A binder for this site on the lactose/cellobiose-specific PTS IIB subunit from Anaerofustis faced a problem of mixed chemistry. Helices and adjoining loops presented hydrophobic side chains among acidic and basic ones, so nonpolar surface had to be covered without leaving charged groups deprived of water or a partner.

Target sequence: MITVLVVCGSGVATSTLASEKLKSLCKDENIEIDTYQCKTSDAKARKKMIDPDIIVTTTNMNEEFDIPVINGKALISEVGIKEFKLEFFEAMVKLLGSKSSSVQNG

The binder was a nanobody (VHH) with this starting sequence: EVQLVESGGGLVQPGGSLTLSCAASGSTFTFIFMAWYRQAPGKKRELVAGILLLGFTAYADSVKGRFTISRDNAKNSVYLQMNSLRAEDTAVYYCAVAPLGRKTEGHWGQGTLVTVSS

In silico complex, binder last:
């Protein structure tokens, strides 16, 4: 199961909306994802705890992570949603490709 | 049982083009993830390009702008258009497919050899 950490600077309602929109976009591709939500201040700790595959933010975040961090403001505003989808699903393809390539337990 | 048949490989000069094809048979599922991998002698198999159900793609940096992946869902087929070929593209190319869900292990075809040499 692909796991996404959704990071927002606002309250729970904003992060819940972003998470639900993201799940809907993935459902169009027949992909099921797990999402977890947190505030920007908690992102580093939550990343360590959850070990997500991707981080999607709806706010500016200066921290560097060893996994993709994708600007998801479009999930709330709808402005630039096509550009967000291209970036997010490019990351998804690369993630799926690396998991498929590395599994040799066959 | 899923069976994959790659075709389209061959010998080509640098700067040339080839189109690889892969047909998946033995399944009634539309595959969520379809991809091309390659393996050069002495190297690990690497992802070249992947494509999702509705057409979102990603490419290895080394092939971006030169290769294009596409799919035909009615035929359960995936294609790789390779342009501006370079000697470092020489490899055996494999297609892979993953049915529903992220956990399903896809089958690999026998591979098709692409040789880029002057």
């Amino acid at each position: 199961m692909i796991t996404v950490l959704v990071v927002c600077g606002s309250g729970v309602a904003t992060s819940t909306l972003a998470s639900e929109k993201l799940k809907s976009l993935c459902k169009d591709e027949n992909i099921e994802i797990d999402t977890y939500q947190c505030k920007t201040s908690d992102a580093k700790a939550r990343k360590k705890m959850i070990d997500p595959d991707i981080i999607v933010t709806t706010t500016n975040m200066n921290e560097e992570f060893d996994i993709p961090v994708i600007n998801g403001k479009a999930l709330i505003s709808e402005v630039g949603i096509k550009e967000f989808k291209l970036e997010f699903f490019e990351a998804m393809v690369k993630l799926l490709g690396s998991k498929s390539s590395s599994v040799q337990n066959g | 049982e899923v069976q994959l048949v790659e075709s389209g490989g061959g010998l080509v000069q640098p700067g040339g083009s080839l189109t690889l094809s892969c047909a998946a048979s033995g399944s009634t599922f539309t595959f969520i993830f379809m991809a091309w991998y390659r393996q050069a002698p002495g190297k690990k198999r690497e992802l070249v390009a992947g494509i999702l159900l509705l057409g979102f793609t990603a490419y290895a940096d080394s092939v971006k702008g030169r290769f294009t992946i596409s799919r035909d869902n009615a035929k359960n087929s995936v294609y790789l258009q390779m342009n501006s070929l370079r000697a470092e593209d020489t490899a055996v190319y494999y297609c892979a497919v993953a049915p529903l869900g992220r956990k399903t292990e896809g089958h690999w075809g026998q591979g098709t050899l692409v040789t880029v040499s002057s």

All structures and binding outcomes described here were computed, not measured. Residues are numbered sequentially along each chain, without an antibody scheme.

At the start, the binder's CDR2 loop lay against target residues Asp28 to Ile31 and the helical face from Lys85 to Lys94. CDR1 and the framework extended the contact towards target Gly97 and Ser101. Each step was made on, and compared with, the best design so far.

## Step 1: Leu54Asn

Binder Leu54, in CDR2, rested against target Asp28 and Glu29, its backbone hydrogen-bonded to the latter. With asparagine there, the design was far less likely to bind, by the model, and was set aside. No reliable pose emerged, so the contacts offered no explanation.

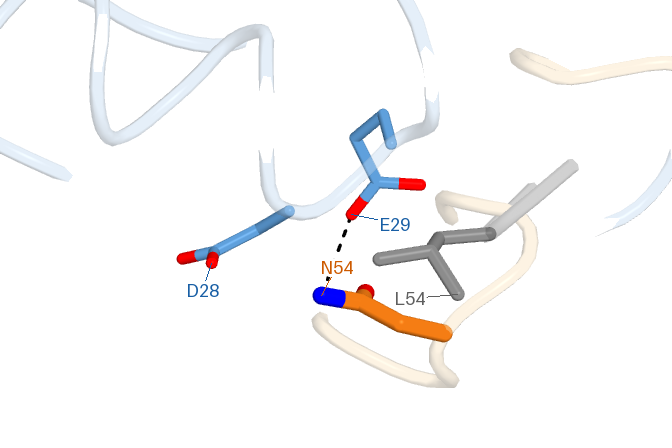
Leu54Asn, with the old side chain in gray, the new in orange, and target Asp28 and Glu29 in blue. Here and below, any dashes link polar atoms that lie close in one sampled model; the text counts only contacts that most of the models share.

## Step 2: Ala58Met and Tyr59Ile

In CDR2, Ala58 sat against target Glu90, Val93 and Lys94, while Tyr59 only grazed Lys94. The model rated the double mutant far less likely to bind, and it was dropped. The binder shifted: Met58 met target Leu86, Ile59 had no stable partner, and CDR1 lost contacts with target Asn30, Leu96 and Gly97. This step alone could not separate the two mutations.

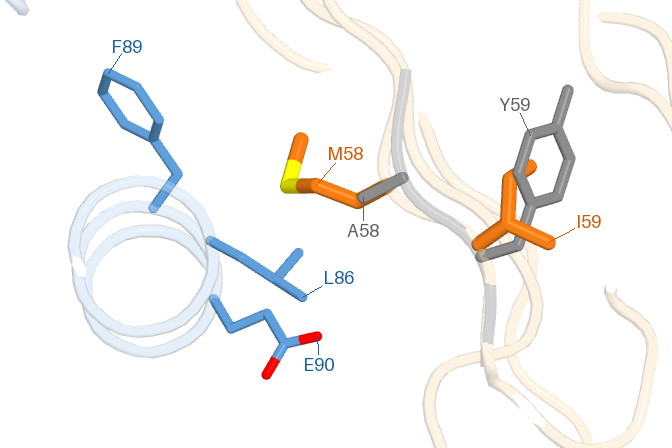
Ala58Met and Tyr59Ile near target Leu86, Phe89 and Glu90, with the old binder overlaid on the new pose.

## Step 3: Ala58Met

Here only Ala58, facing target Glu90, Val93 and Lys94, was replaced. Predicted binding again became far less likely, and alanine stayed. Met58 lay on target Leu86, Phe89, Glu90 and Val93 in a displaced pose. Binder Arg102 gained a salt bridge to target Asp51, but binder Tyr37 lost its hydrogen bond to the target's Gly97 backbone. Methionine alone thus sufficed for a large loss, probably because it was too long for so close an approach to the helix.

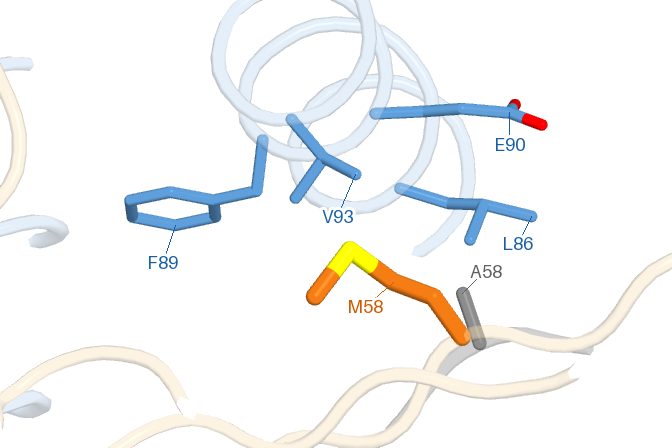
Ala58Met near target Leu86, Phe89, Glu90 and Val93, with the old binder overlaid on the new pose.

## Step 4: Gly55Arg

Gly55 of CDR2 only brushed target Glu29. The arginine variant was about as likely to bind, by the model, and was not adopted. Despite its complementary charge, arginine made equally marginal contact with the glutamate, suggesting that it faced solvent.

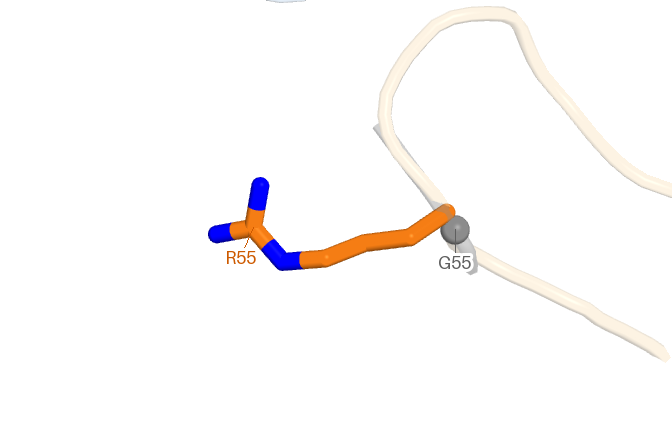
Gly55Arg, with no target residue near enough to be drawn.

## Step 5: Leu54Ser

Serine replaced the binder leucine lying on target Asp28 and Glu29. The modelled likelihood of binding hardly changed, and leucine was retained. Ser54 hydrogen-bonded to target Glu29, while binder Phe33 lost contact with target Val93, and binder Leu52 with target Glu29 and Phe89. A large hydrophobic side chain therefore seemed dispensable here, although the contacts did not show why asparagine had fared so differently.

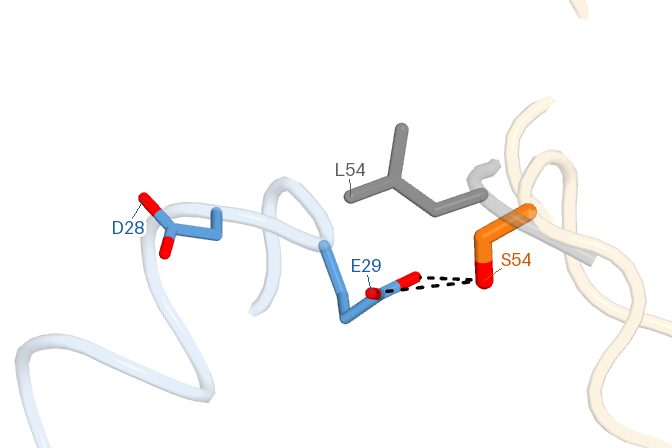
Leu54Ser beside target Asp28 and Glu29.

## Step 6: Leu52Pro and Leu54Phe

Leu52 of CDR2 bridged target Glu29, Ile31, Phe89 and Val93, and binder Leu54 covered target Asp28 and Glu29. Mutating both made binding far less likely in the model, and neither change was kept. The pose was uncertain. Proline may have distorted the loop, but phenylalanine could also have contributed.

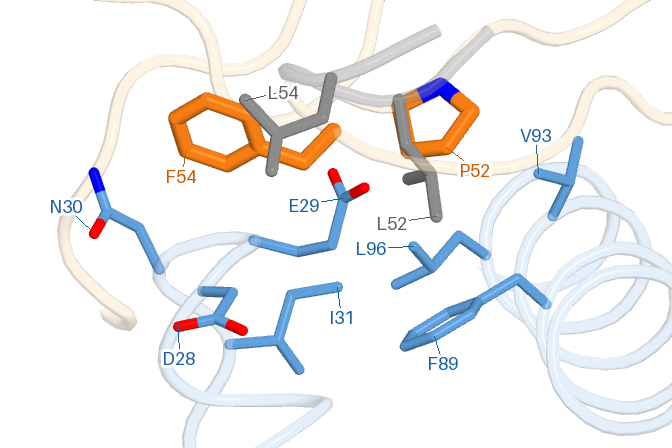
Leu52Pro and Leu54Phe, placed on the earlier pose, near target Asp28, Glu29, Ile31, Phe89 and Val93.

## Step 7: Phe56Met

The ring of Phe56, in CDR2, nestled among target Glu29, Lys85, Leu86 and Phe89. By the model, the methionine variant was far less likely to bind, and it was discarded. It could not be placed with confidence. Methionine is also hydrophobic, so the loss suggested that a flat, rigid ring mattered here.

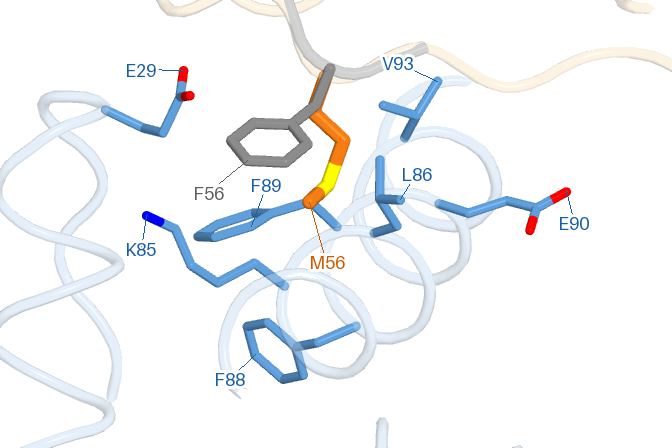
Phe56Met, placed on the earlier pose, near target Glu29, Lys85, Leu86 and Phe89.

## Step 8: Ile51Glu and Leu54Val

Within CDR2, Ile51 scarcely reached target Val93, whereas Leu54 lay on target Asp28 and Glu29. The pair of mutations was predicted to make binding far less likely and was rejected. No dependable pose resulted. Position 51 usually points into a nanobody's own fold, where a charge would be costly, though the valine's share remained unknown.

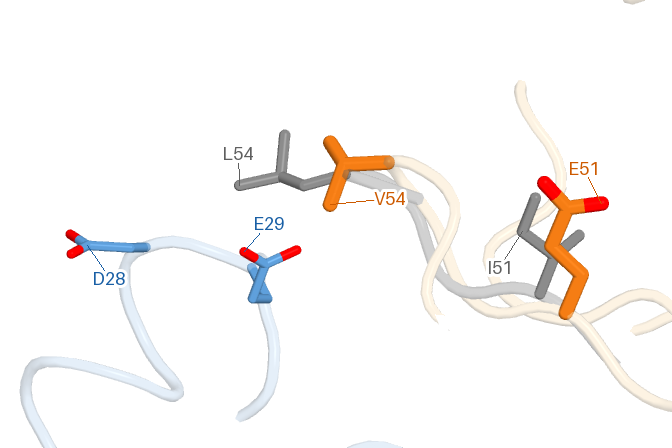
Leu54Val and Ile51Glu with target Asp28 and Glu29.

## Step 9: Gly50Arg and Leu53Asn

Gly50 of CDR2 skimmed target Val93, and binder Leu53 touched target Asn30 while its backbone hydrogen-bonded to target Glu29. The model judged this variant far less likely to bind, so the starting design stood. With no settled pose, the cause was unclear, although arginine might have crowded a space that suited glycine.

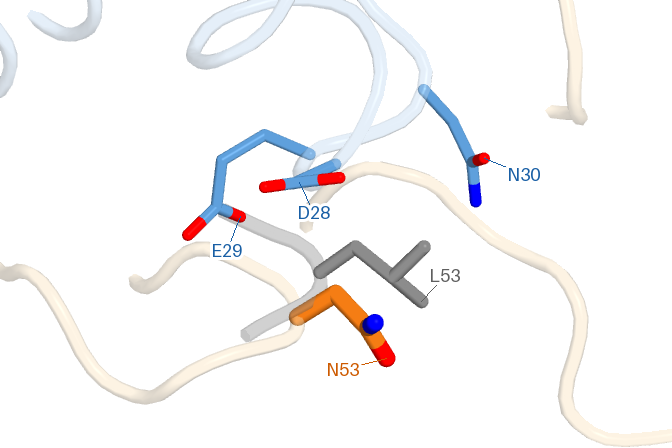
Leu53Asn beside target Asp28, Glu29 and Asn30.

## Step 10: Leu52Ala and Tyr59Asn

These mutations shortened binder Leu52, which spanned target Glu29, Ile31, Phe89 and Val93, and binder Tyr59, at the fringe of target Lys94. Binding became far less likely, by the model, and both were abandoned. The complex was poorly defined. Loss of the leucine's hydrophobic bridge was a plausible cause, but was not tested alone.

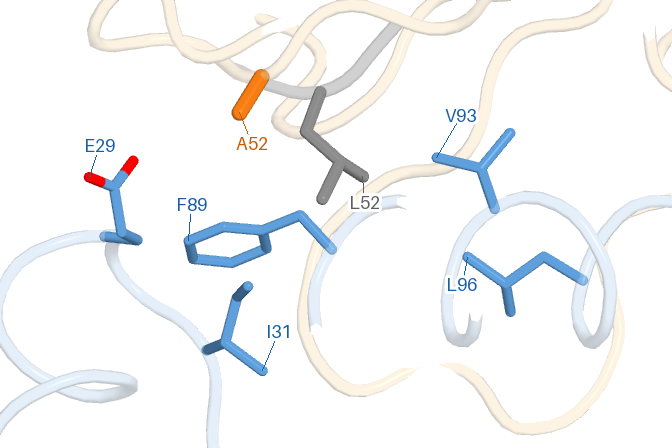
Leu52Ala among target Glu29, Ile31, Phe89, Val93 and Leu96.

## Step 11: Ile32His and Phe56Ser

Ile32 of CDR1 leaned on target Asn30 and Ile31, and binder Phe56 on target Glu29, Lys85, Leu86 and Phe89. The variant came out less likely to bind in the model and was not kept. His32 touched only target Ile31. Ser56 hydrogen-bonded to target Glu29 and still met Phe89, while binder Leu53 also settled against that glutamate. The new bond may have partly offset the lost packing, which could explain a milder decline than with Phe56Met.

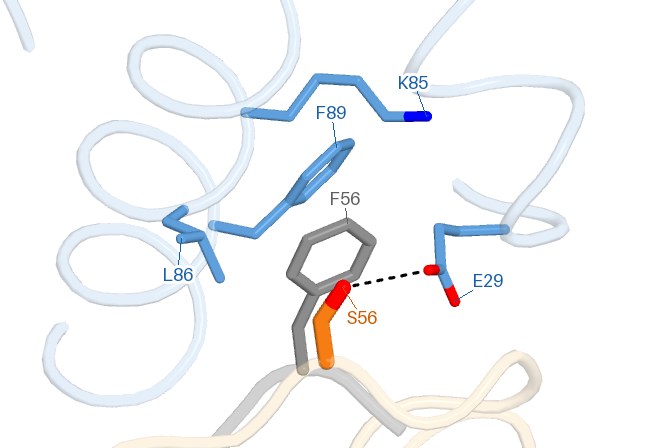
Phe56Ser among target Glu29, Lys85, Leu86 and Phe89.

## Step 12: Phe56Tyr

This mutation added a hydroxyl to the binder ring contacting target Glu29, Lys85, Leu86 and Phe89. The variant was more likely to bind, by the model, and became the best design so far. Tyr56 kept the same neighbours, and framework Trp108 gained contact with target Gln104. The hydroxyl may have suited the charged surroundings, but no new hydrogen bond appeared to account for the gain.

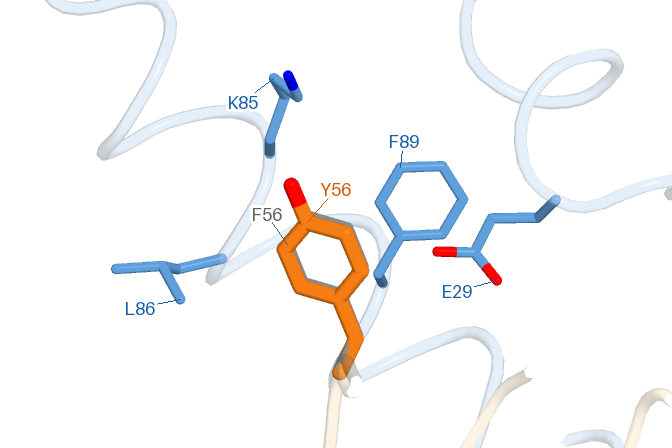
Phe56Tyr among target Glu29, Lys85, Leu86 and Phe89.

## Step 13: Leu100Pro and Glu105Val

In CDR3, Leu100 touched target Ile31 and Leu96, while Glu105 had no persistent partner on the target. Together the mutations made predicted binding more likely, and both were carried forward. Pro100 made no lasting contact, but Val105 lay against target Ser100 and formed a backbone hydrogen bond to it. Target Glu29 gained packing from binder Leu53 and lost it from binder Tyr56. CDR3 may have been better seated overall, though neither mutation could be credited alone.

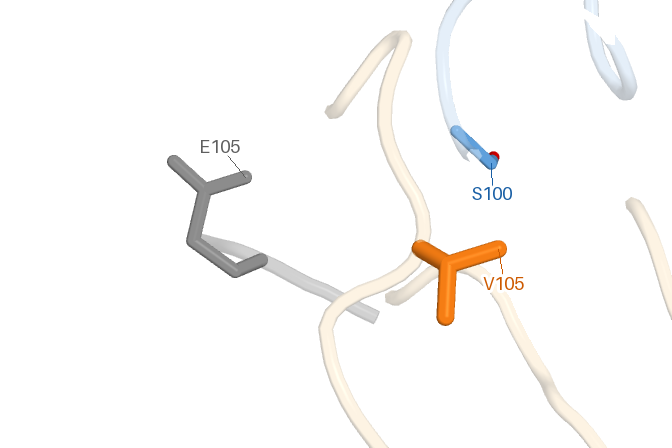
Glu105Val beside target Ser100, with the old binder overlaid on the new pose.

## Step 14: Gly50Ser and Ala58Phe

Two small CDR2 residues were enlarged: Gly50, just reaching target Val93, and Ala58, against target Glu90, Val93 and Lys94. The model found the result far less likely to bind, and it was dropped. Ser50 remained marginal, and Phe58 kept only target Val93 and Lys94. The salt bridge from framework Lys64 to target Glu90 disappeared, although binder Lys103 gained one to target Asp53. Crowding at position 58 would agree with Ala58Met, but a cost from serine could not be excluded.

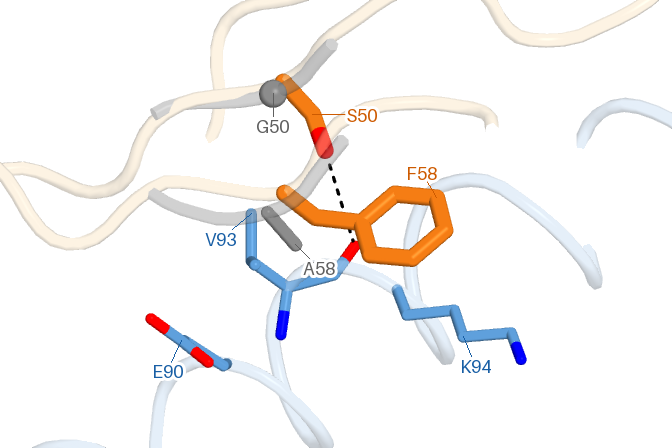
Ala58Phe and Gly50Ser near target Glu90, Val93 and Lys94.

## Step 15: Lys103Arg

Lys103 of CDR3 lay along target Met1 and Ile2. Arginine left the design about equally likely to bind, by the model, so lysine remained. Arg103 touched only target Met1, suggesting that either long, basic side chain could serve.

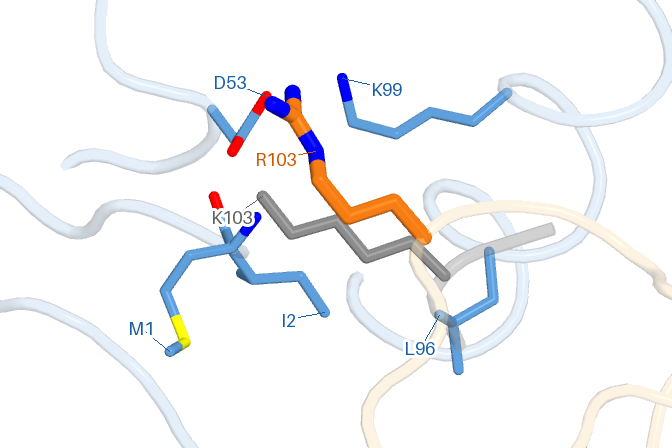
Lys103Arg near target Met1, Ile2, Asp53, Leu96 and Lys99.

## Step 16: Leu52Phe

An aromatic ring replaced the binder leucine between target Glu29, Ile31, Phe89 and Val93. Binding was computed to be far less likely, and leucine was kept. Phe52 reached target Met92 and Leu96 but left Glu29, and binder Phe33 lost target Gly97. New contacts elsewhere, including a salt bridge from binder Lys103 to target Asp53, did not compensate. Shape apparently mattered more here than added hydrophobic area.

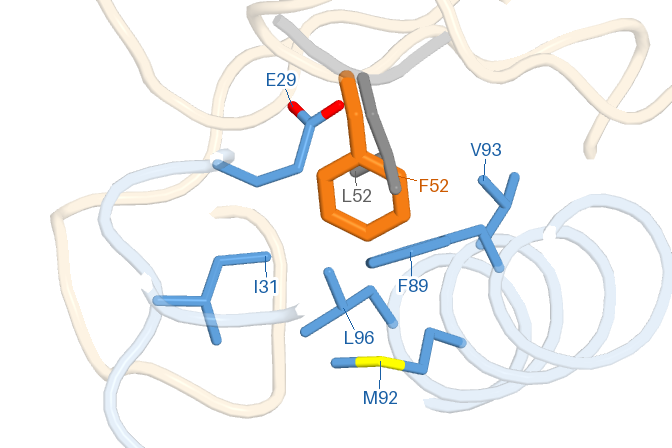
Leu52Phe among target Glu29, Ile31, Phe89, Met92, Val93 and Leu96.

## Step 17: Tyr56Val

Binder Tyr56 now rested on target Lys85, Leu86 and Phe89. With valine, the model considered binding far less likely, and tyrosine stayed. Val56 reached only target Phe89, though binder Thr104 picked up target Lys99. The short, branched side chain probably could neither cover the helix like a ring nor compensate with a hydrogen bond like serine.

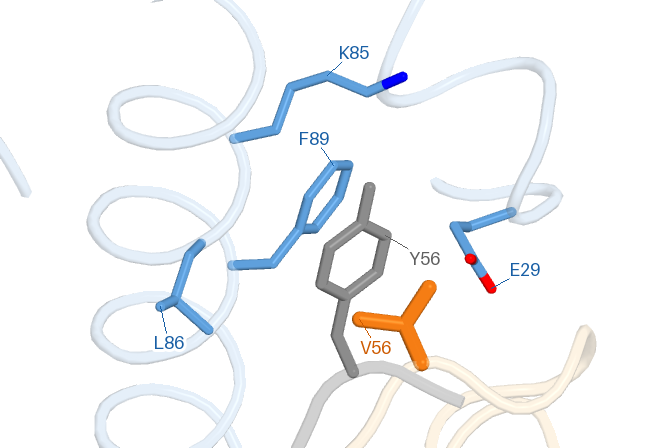
Tyr56Val near target Glu29, Lys85, Leu86 and Phe89.

## Step 18: Ala98Ile

Ala98 of CDR3 had no consistent contact with the target. Isoleucine made the design more likely to bind, by the model, and joined the best design so far. Ile98 reached target Leu96, and binder Ile32 renewed its contact with target Ile31. The larger side chain plausibly covered hydrophobic surface beyond alanine's reach.

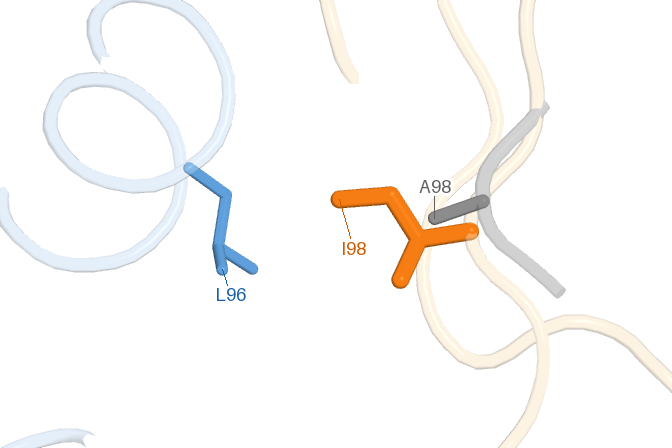
Ala98Ile beside target Leu96.

## Step 19: Ile32His

Ile32 of CDR1, against target Asn30 and Ile31, was this time mutated alone. The variant was less likely to bind in the model and was not retained. His32 again kept target Ile31 but lost Asn30, suggesting that the polar ring fitted this loop less well than an aliphatic side chain.

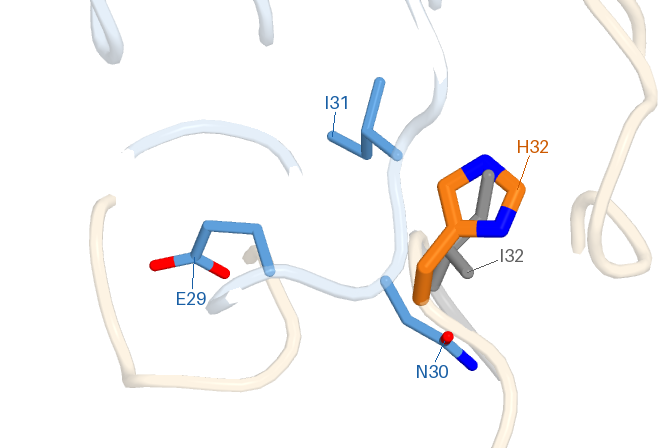
Ile32His near target Glu29, Asn30 and Ile31.

## The resulting design

The best design overall came from step 18 and carried Phe56Tyr, Ala98Ile, Leu100Pro and Glu105Val. By the model, it was far more likely to bind than the start, and its interface was confidently predicted.

Final sequence: EVQLVESGGGLVQPGGSLTLSCAASGSTFTFIFMAWYRQAPGKKRELVAGILLLGYTAYADSVKGRFTISRDNAKNSVYLQMNSLRAEDTAVYYCAVIPPGRKTVGHWGQGTLVTVSS

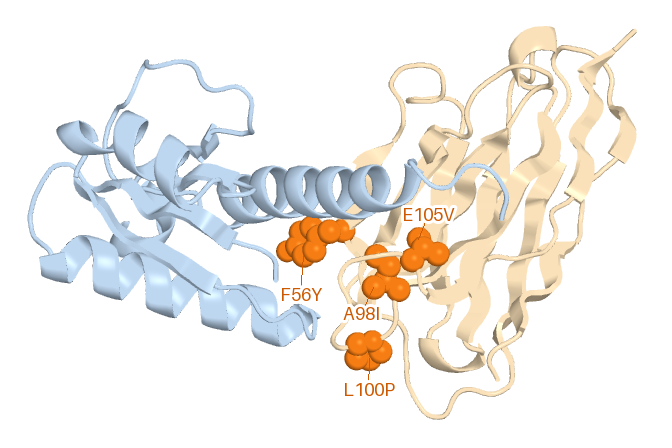
The final complex, with the target in pale blue, the binder in pale orange and side chains differing from the start as orange spheres.

## What the predictions favored

The predictions favored a closely fitted CDR2: leucine at binder position 52 against target Phe89 and Val93, an aromatic ring at 56, preferably tyrosine, against target Lys85, Leu86 and Phe89, and a small alanine at 58. The binder backbone at 53 and 54 hydrogen-bonded to target Glu29. Outside CDR2, they favored isoleucine at 32 against target Asn30 and Ile31, isoleucine at 98 against target Leu96, and binder Pro100 with Val105 as a pair. Binder Phe33, Tyr37 and Leu47 around target Gly97, and the salt bridge from binder Lys64 to target Glu90, also supported the modelled interface but were never mutated.

Arginine at binder position 55 or 103 and serine at 54 were tolerated without benefit. The predictions argued against bulk at 58, phenylalanine at 52, loss of the ring at 56, asparagine at 54 and histidine at 32. Proline or alanine at 52 and changes at 50, 51, 53 and 59 also fared poorly, but were seen only alongside other mutations.